Q: The target is an mRNA interferase from the Terrabacteria group.

Target sequence: MSNEARQSLPSLKQQQDANGSTPNPRRGEIWDVNWSPGRGAEQQGTRPALVIQNDRGNSSSSYPLTIVASMSRTERELPLHVRITPTPNNGLTDYTDVKCEQIMTIEKSRLIRRRGSISADELYRVDQALRISLHLLRD

Starting binder sequence: MEKSIKEQILEEADEYIESLESLEGVDEDEIEYIEKKGKKLKKVLEKGGDEELLELFKKFVKTGNLQYLKRIIRRVQ

This is the structural model for those sequences.
């Protein structure tokens, strides 16, 4: 914010597609996200997150926001947390949980680098955990 | 009299489902409460020794599908 009057910091312009644009995320992808700046208890630096926003919004060049869920290597036996198996396709090196109670809207410009995608079965499980977290259970 | 194992399972399953369905926020205290209720149900199911009920609990945790918890209740009633 500090050094250009009209523009946010261009933290993600280094990861551009063939057209020179920031690549659009897709639902089910794991991205390294720039959580800086943060103050107080808020975490800073680069941490992975799972993209959970629908792809109409993700793919729109005129819509600057996406929705992510935080990820952590800490395992807890909770239906709100979904354990992701590390694979070459998802770019994780260790088992990592998606924390479906920790969702936030962020600028797409905070997306630094795509790690990969989780499996369809894992994404289905995330969908169920989100239903719990968002009070979307039937009854 | 002491509660039977079946009564304990029904009580803990109901409380666990309630904790998941009545979630008012997502702060750490509420998340810890949900985790505690799930662990308590798991322990009661282990004490009861019915492997099919324990597998239903594990399927719930793995899938997030509440119908597995509801099946525990139906099979015990």
């Amino acid at each position: 914010m500090s050094n250009e009057a009209r523009q946010s910091l261009p933290s993600l312009k280094q990861q551009q597609d063939a057209n020179g644009s920031t690549p659009n995320p897709r639902r089910g992808e794991i991205w390294d996200v720039n959580w800086s700046p943060g103050r107080g208890a808020e975490q800073q630096g680069t941490r992975p997150a799972l993209v959970i926003q629908n792809d109409r919004g993700n793919s729109s060049s005129s819509y600057p926001l996406t929705i992510v869920a935080s990820m952590s290597r800490t395992e807890r036996e909770l239906p709100l947390h979904v354990r992701i198996t590390p694979t070459p396709n998802n770019g994780l090196t260790d088992y990592t949980d998606v924390k479906c109670e920790q969702i936030m809207t962020i600028e797409k410009s905070r997306l630094i680098r795509r790690r990969g995608s989780i499996s369809a079965d894992e994404l289905y499980r995330v969908d169920q955990a989100l239903r719990i977290s968002l009070h979307l259970l039937r009854d | 009299m002491e509660k039977s194992i079946k009564e304990q399972i029904l009580e803990e399953a109901d409380e666990y489902i309630e904790s998941l369905e009545s979630l008012e926020g997502v702060d750490e205290d509420e998340i810890e409460y949900i985790e505690k209720k799930g662990k308590k149900l798991k322990k009661v199911l282990e004490k009861g020794g019915d492997e099919e009920l324990l597998e239903l609990f594990k399927k719930f945790v793995k899938t997030g599908n509440l119908q597995y918890l509801k099946r525990i209740i139906r099979r015990v009633q």

All structures and binding effects here are computed from modelled interfaces, not measured.

The first candidate changes the binder's I to Y at position 34 and K to Q at 62. I34, in helix 2, rests against target L78, and K62, in helix 3, has a backbone hydrogen bond with target R125. What happens?

A: Predicted binding is weaker, so the starting design remains the parent, the best design so far. The candidate has no reliable placement on the target. Tyrosine may be too bulky beside L78, but either change could be responsible.

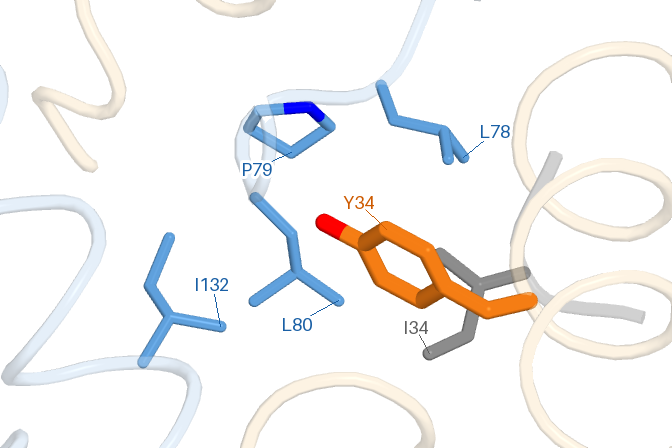
Binder I34Y near target L78, P79, L80 and I132, with the old side chain gray, the new one orange and target residues blue. Dashes in these pictures mark polar contacts in a single prediction; some don't hold up in repeat predictions, and the text doesn't count them.

Q: What about K to E at position 39, K to N at 42 and K to L at 62? K39 has no stable contact, K42 forms a salt bridge with target E77, and K62 has its backbone bond to R125.

A: This candidate underperforms in silico and is dropped. Its binding geometry is uncertain. Removing positive charge and adding an acid near E77 could plausibly make helix 2 a poorer match.

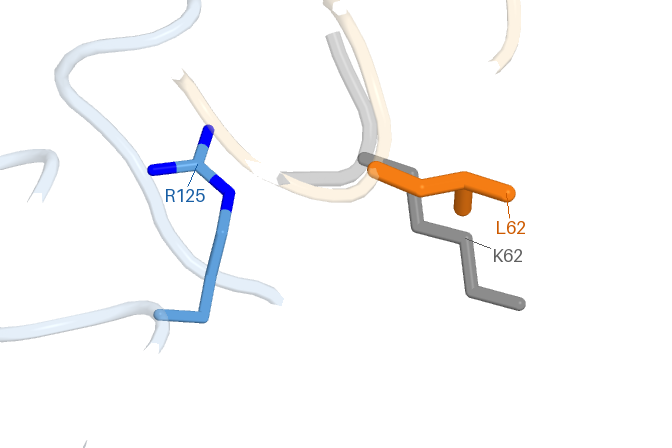
Binder K62L near target R125, laid onto the parent's pose.

Q: And E to A at position 35, with K to F at 39? E35 lies against target R76 and L78 and forms a salt bridge with R76, while K39 has no lasting partner.

A: The pair is predicted to be deleterious, and the parent stays. No dependable pose emerges. Alanine cannot make the salt bridge, a likely cost, though the phenylalanine may also matter.

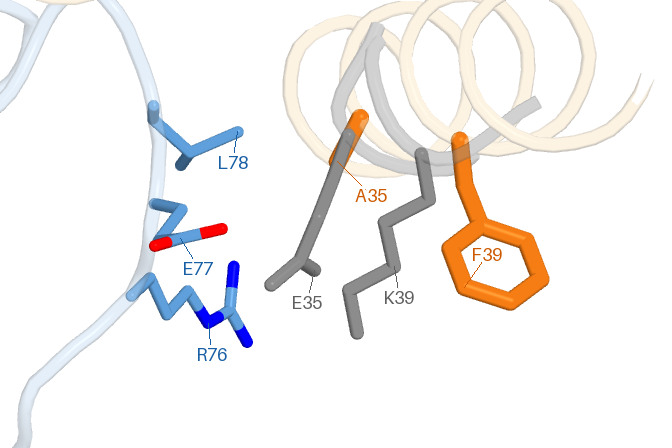
Binder E35A and K39F near target R76, E77 and L78.

Q: Next come E to L at position 21 and L to I at 66. E21, in helix 1, has a backbone hydrogen bond with target H135 and sits near the like-charged D139. L66, in helix 4, leans on target L137.

A: Predicted binding is essentially unchanged, so neither is kept. L21 only grazes H135 and L137, I66 still meets L137, and binder L20 gains contact with target I132. Relief from charge repulsion may offset the lost hydrogen bond.

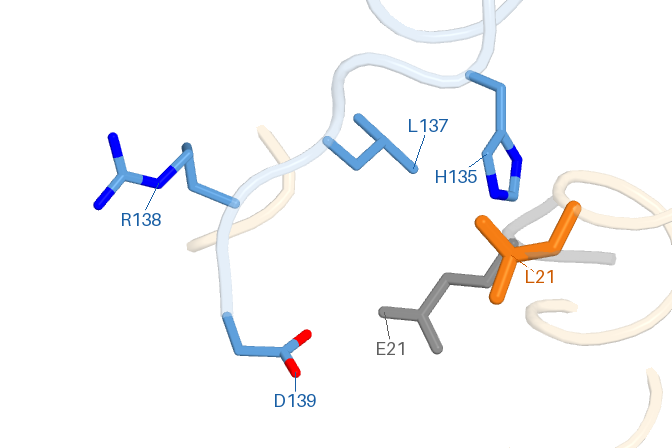
Binder E21L near target H135, L137, R138 and D139.

Q: How about L to F at position 20 and K to E at 62? L20 only brushes target P79 and I132, and K62 has the backbone bond to R125.

A: Together they are predicted to be neutral, and the parent stands. F20 settles against P79, but E62 hardly reaches R125 despite its opposite charge, and binder E21 loses its bond to H135. Gains and losses may cancel.

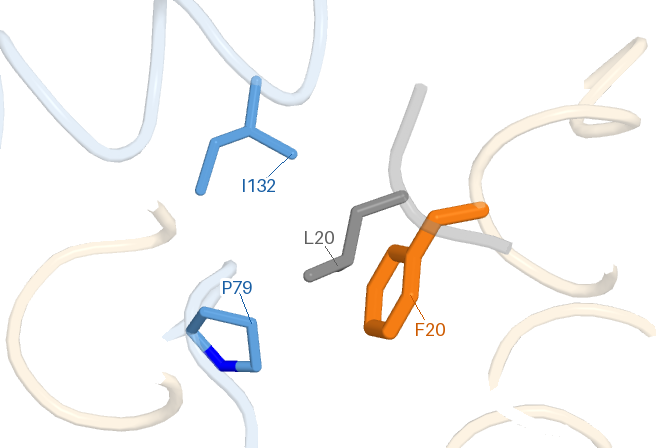
Binder L20F near target P79 and I132.

Q: Now take E to K at position 21, I to L at 31 and G to S at 64. E21 bonds to H135 near D139, I31 sits against target L78 and E101, and G64, in a loop, skims target R125 and I132.

A: This candidate is predicted to bind much more tightly and becomes the parent, with all three changes. S64 hydrogen-bonds to the backbone of target P79 and nestles against Q128 and A129. L31 keeps the isoleucine's partners, while K21 lightly touches H135, L137 and R138. Binder L20 now presses on P79 and I132, and I34 on P79, although K42 loses its bridge to E77. The serine's small hydroxyl-bearing side chain may anchor the loop, and lysine removes the repulsion with D139, but their shares cannot be separated.

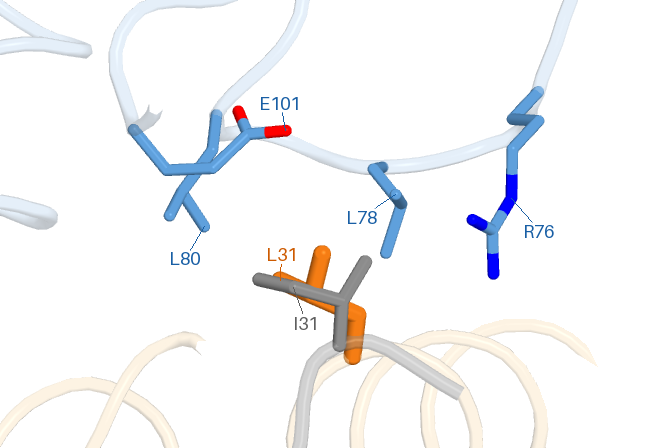
Binder I31L near target R76, L78, L80 and E101.

Q: What follows from E to Y at position 28 and E to L at 32? Both are in helix 2, where E28 forms a salt bridge with target R76 and E32 just reaches it.

A: Predicted binding is far weaker, and both are discarded. Y28 finds no stable partner and L32 remains marginal. Binder L31 loses L78 and I34 loses P79, though K21 gains a salt bridge with D139. The acids beside R76 probably help seat the whole helix.

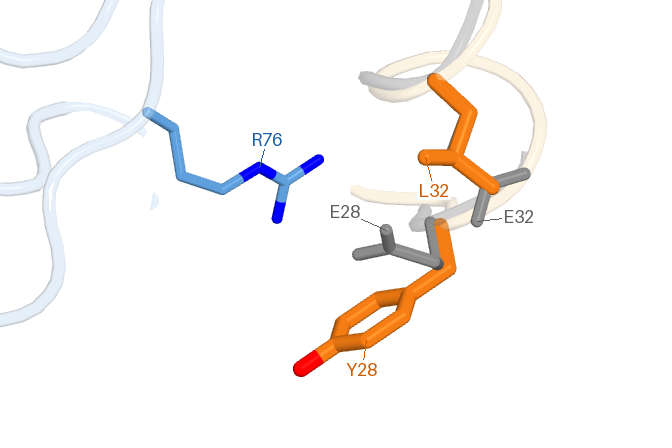
Binder E28Y and E32L near target R76.

Q: Consider L to A at position 20, E to P at 28 and S to G at 64. L20 contacts target P79 and I132, E28 pairs with R76, and S64 bonds to P79 while touching Q128 and A129.

A: The candidate underperforms badly in silico, with no trustworthy pose, and the parent stays. The changes remove hydrophobic bulk, a charge and a hydroxyl, and proline can disturb a helix. Any of these could explain it.

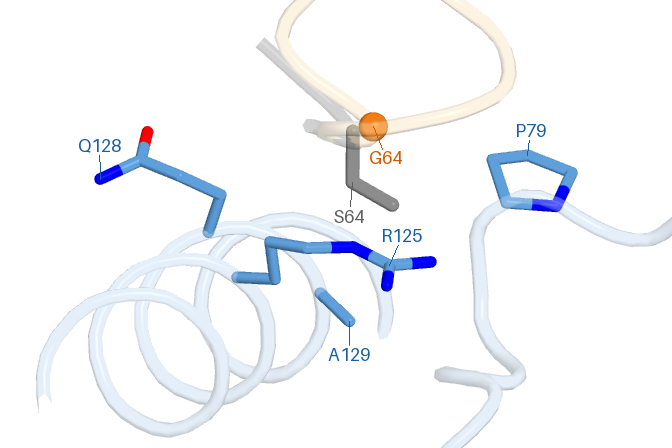
Binder S64G near target P79, R125, Q128 and A129, laid onto the parent's pose.

Q: What if L to A at position 20 comes with S to K at 22 and L to V at 23? L20 lies on target P79 and I132. In the following loop, S22 has no regular contact and L23 grazes target L80, I132 and S133.

A: It is predicted to bind much more weakly and is set aside, its placement unresolved. Shortening both leucines probably leaves this hydrophobic patch poorly covered. Both candidates with A20 fare badly, but neither isolates it.

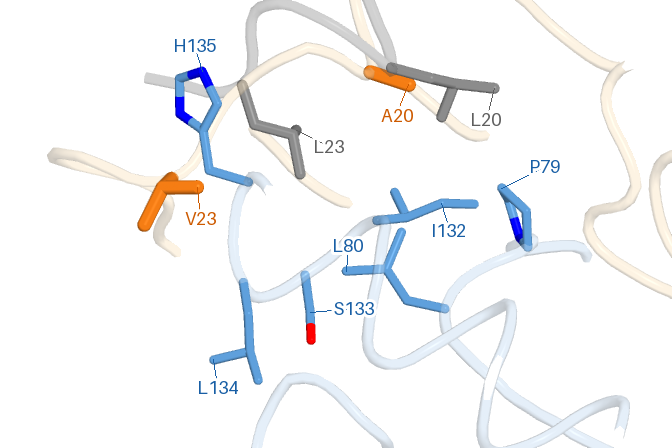
Binder L20A and L23V near target P79, L80 and I132 through H135, laid onto the parent's pose.

Q: Then there is K to R at position 39, with K to Y at 62. K39 now makes slight contact with target E77, and K62 has its backbone bond to R125.

A: Predicted binding is stronger, and both changes pass into the new parent. R39 forms a salt bridge with E77. Y62 hydrogen-bonds to target D121 and lies against R125. Arginine's broad charged tip seems to reach the acid better, while tyrosine offers both a ring for packing and a hydroxyl for bonding. Either or both may supply the gain.

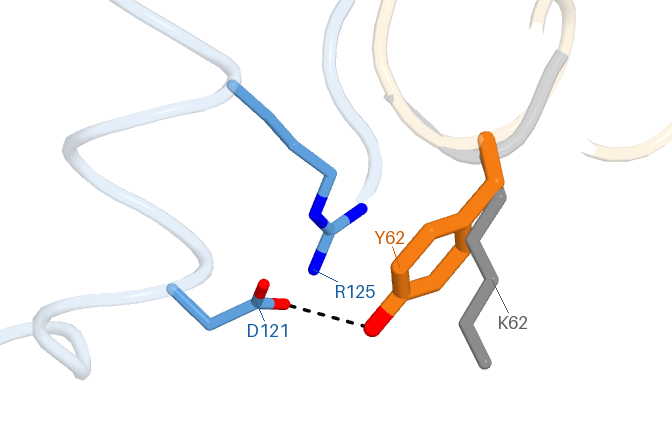
Binder K62Y near target D121 and R125.

Q: How do L to Y at position 23 and I to N at 34 fare? In this parent, L23 rests on target I132, and I34 on L78 and P79.

A: They are predicted to be strongly deleterious and are not kept. Y23 lies against target L80 and E101 instead, and N34 scarcely meets L78. Binder E35 gains a hydrogen bond to the backbone of E77. Polar asparagine is probably a poor cover for L78 and P79, and the tyrosine's shift away from I132 may add to the loss.

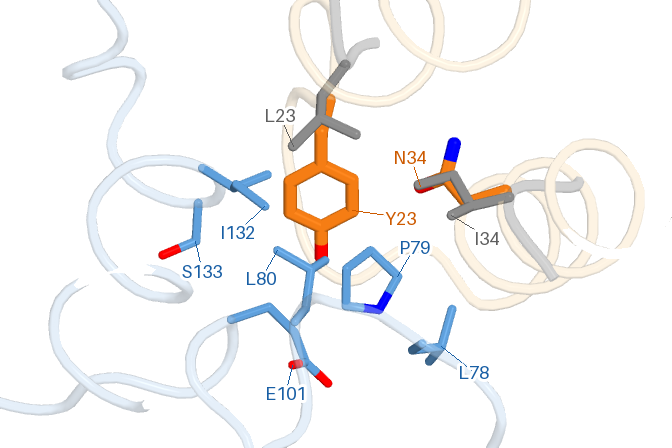
Binder L23Y and I34N near target L78, P79, L80, E101, I132 and S133.

Q: What about E to M at position 35 and T to D at 63? E35 touches target L78 and bridges to R76, while T63 brushes R125 and Q128.

A: Much weaker binding is predicted, without a credible pose, so the parent holds. Methionine could preserve packing but not the salt bridge. As with the earlier alanine, the lost charge is a suspect, though D63 may contribute.

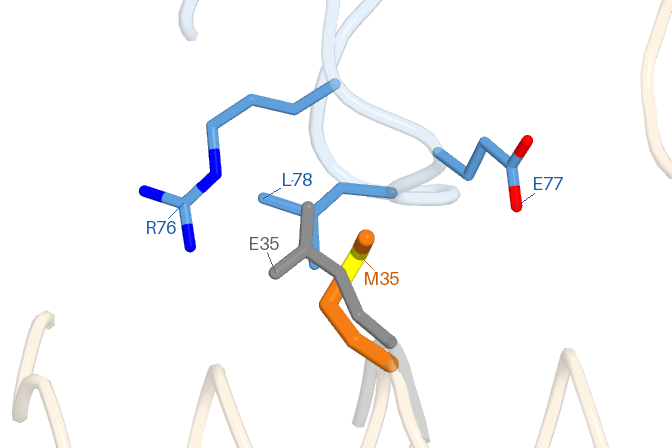
Binder E35M near target R76, E77 and L78, laid onto the parent's pose.

Q: Suppose L goes to K at position 54, in helix 3, and Q to E at 67, in helix 4. Neither old residue has a consistent target contact.

A: This candidate outperforms the parent in silico and replaces it, carrying both changes. Neither new residue has a consistent target contact either, so the contacts do not explain the gain.

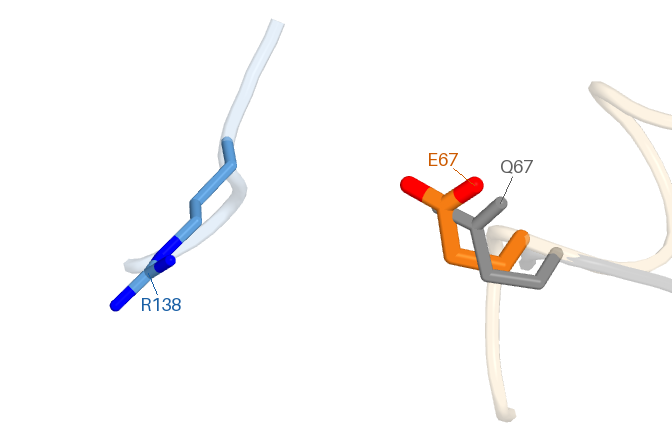
Binder Q67E near target R138.

Q: And D to E at position 14, in helix 1, with K to Q at 37, in helix 2? Neither old residue is in steady contact with the target.

A: The predicted effect is neutral, and the parent is retained. E14 and Q37 also make no lasting contact, which fits that result. Binder L66 picks up target I132 without an evident benefit.

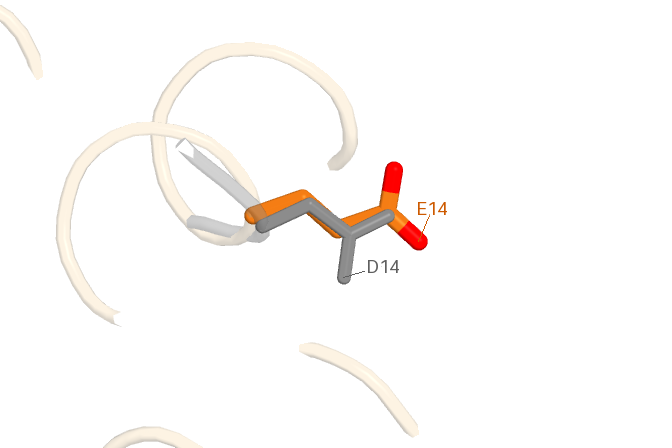
Binder D14E, with no target residue close enough to be drawn.

Q: Take E to D at position 32, Y to H at 62 and N to Q at 65. E32 skims target R76, Y62 bonds to D121 and lies on R125, and N65 hydrogen-bonds to target Y124 and touches Q128.

A: Predicted binding is far weaker, with no reliable pose, and the changes are dropped. Though chemically conservative, each alters reach. Histidine may fall short of D121, and glutamine may be too long for the bond to Y124.

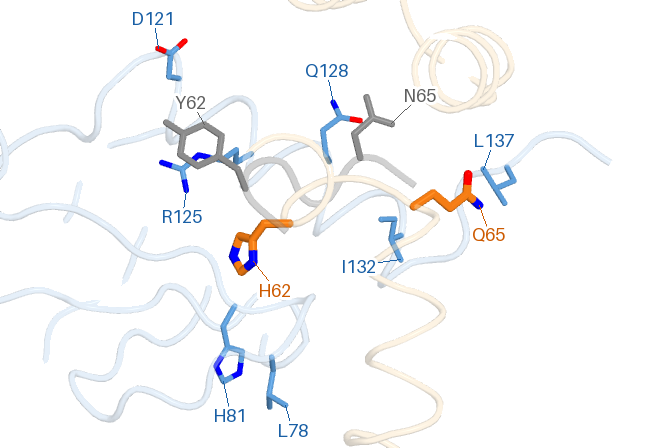
Binder Y62H and N65Q near target L78, H81, D121, R125, Q128, I132 and L137.

Q: What of L to G at position 31, Y to H at 62 and S to M at 64? L31 covers target L78, Y62 engages D121 and R125, and S64 bonds to P79 beside Q128 and A129.

A: This candidate is predicted to bind far more weakly, and the parent stays. Its pose is also uncertain. Glycine removes packing and can loosen a helix, histidine shortens the reach, and methionine may crowd the serine's site. No single cause stands out.

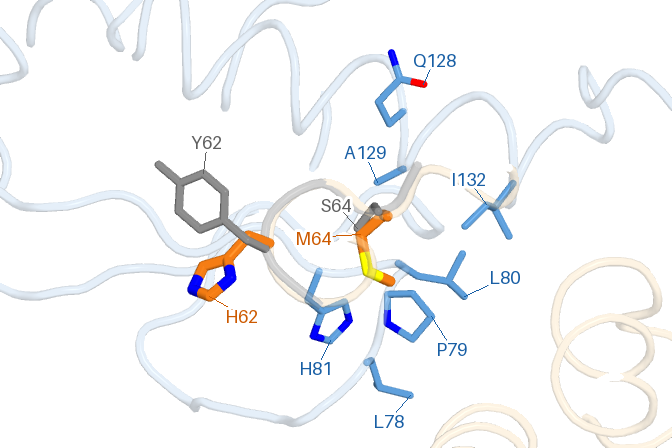
Binder S64M and Y62H near target L78 through H81, Q128, A129 and I132, laid onto the parent's pose.

Q: Which design is best overall?

A: The current parent, which is predicted to bind much more tightly than the start and has a confidently modelled interface. It carries K21, L31, R39, K54, Y62, S64 and E67.

Final binder sequence: MEKSIKEQILEEADEYIESLKSLEGVDEDELEYIEKKGRKLKKVLEKGGDEELKELFKKFVYTSNLEYLKRIIRRVQ

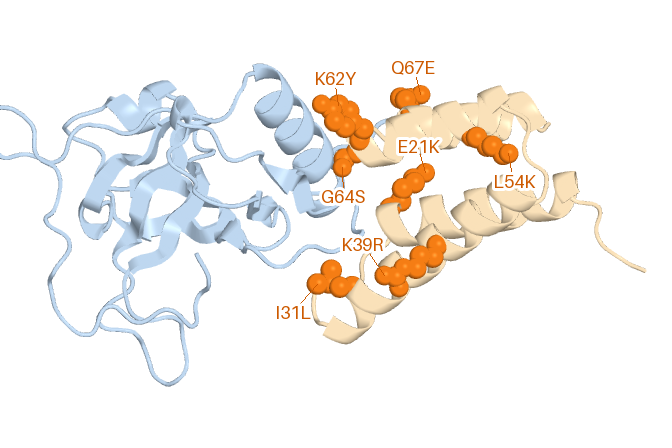
The final complex, with the target pale blue, the binder pale orange and side chains that differ from the start as orange spheres.

Q: What does this target want from a binder?

A: The predictions favor hydrophobic cover for the target's L78, P79 and L80, with I132 and L137 alongside. Binder L20, L23, L31, I34, F60 and L66 provide it. Around that patch they favor complementary charges: acids at binder positions 28 and 35 for target R76, arginine at 39 for E77, and lysine at 21, which bridges to D139 in the final model.

They also favor polar groups of the right reach: binder Y62 for target D121 and R125, a small serine at 64 for the P79 backbone, and N65 for Y124.

The predictions argue against removing the acids facing R76, shrinking the leucines at 20, 23 and 31, placing asparagine or tyrosine at 34, or replacing Y62, S64 and N65. Since every candidate combines changes, these preferences are inferences rather than isolated effects.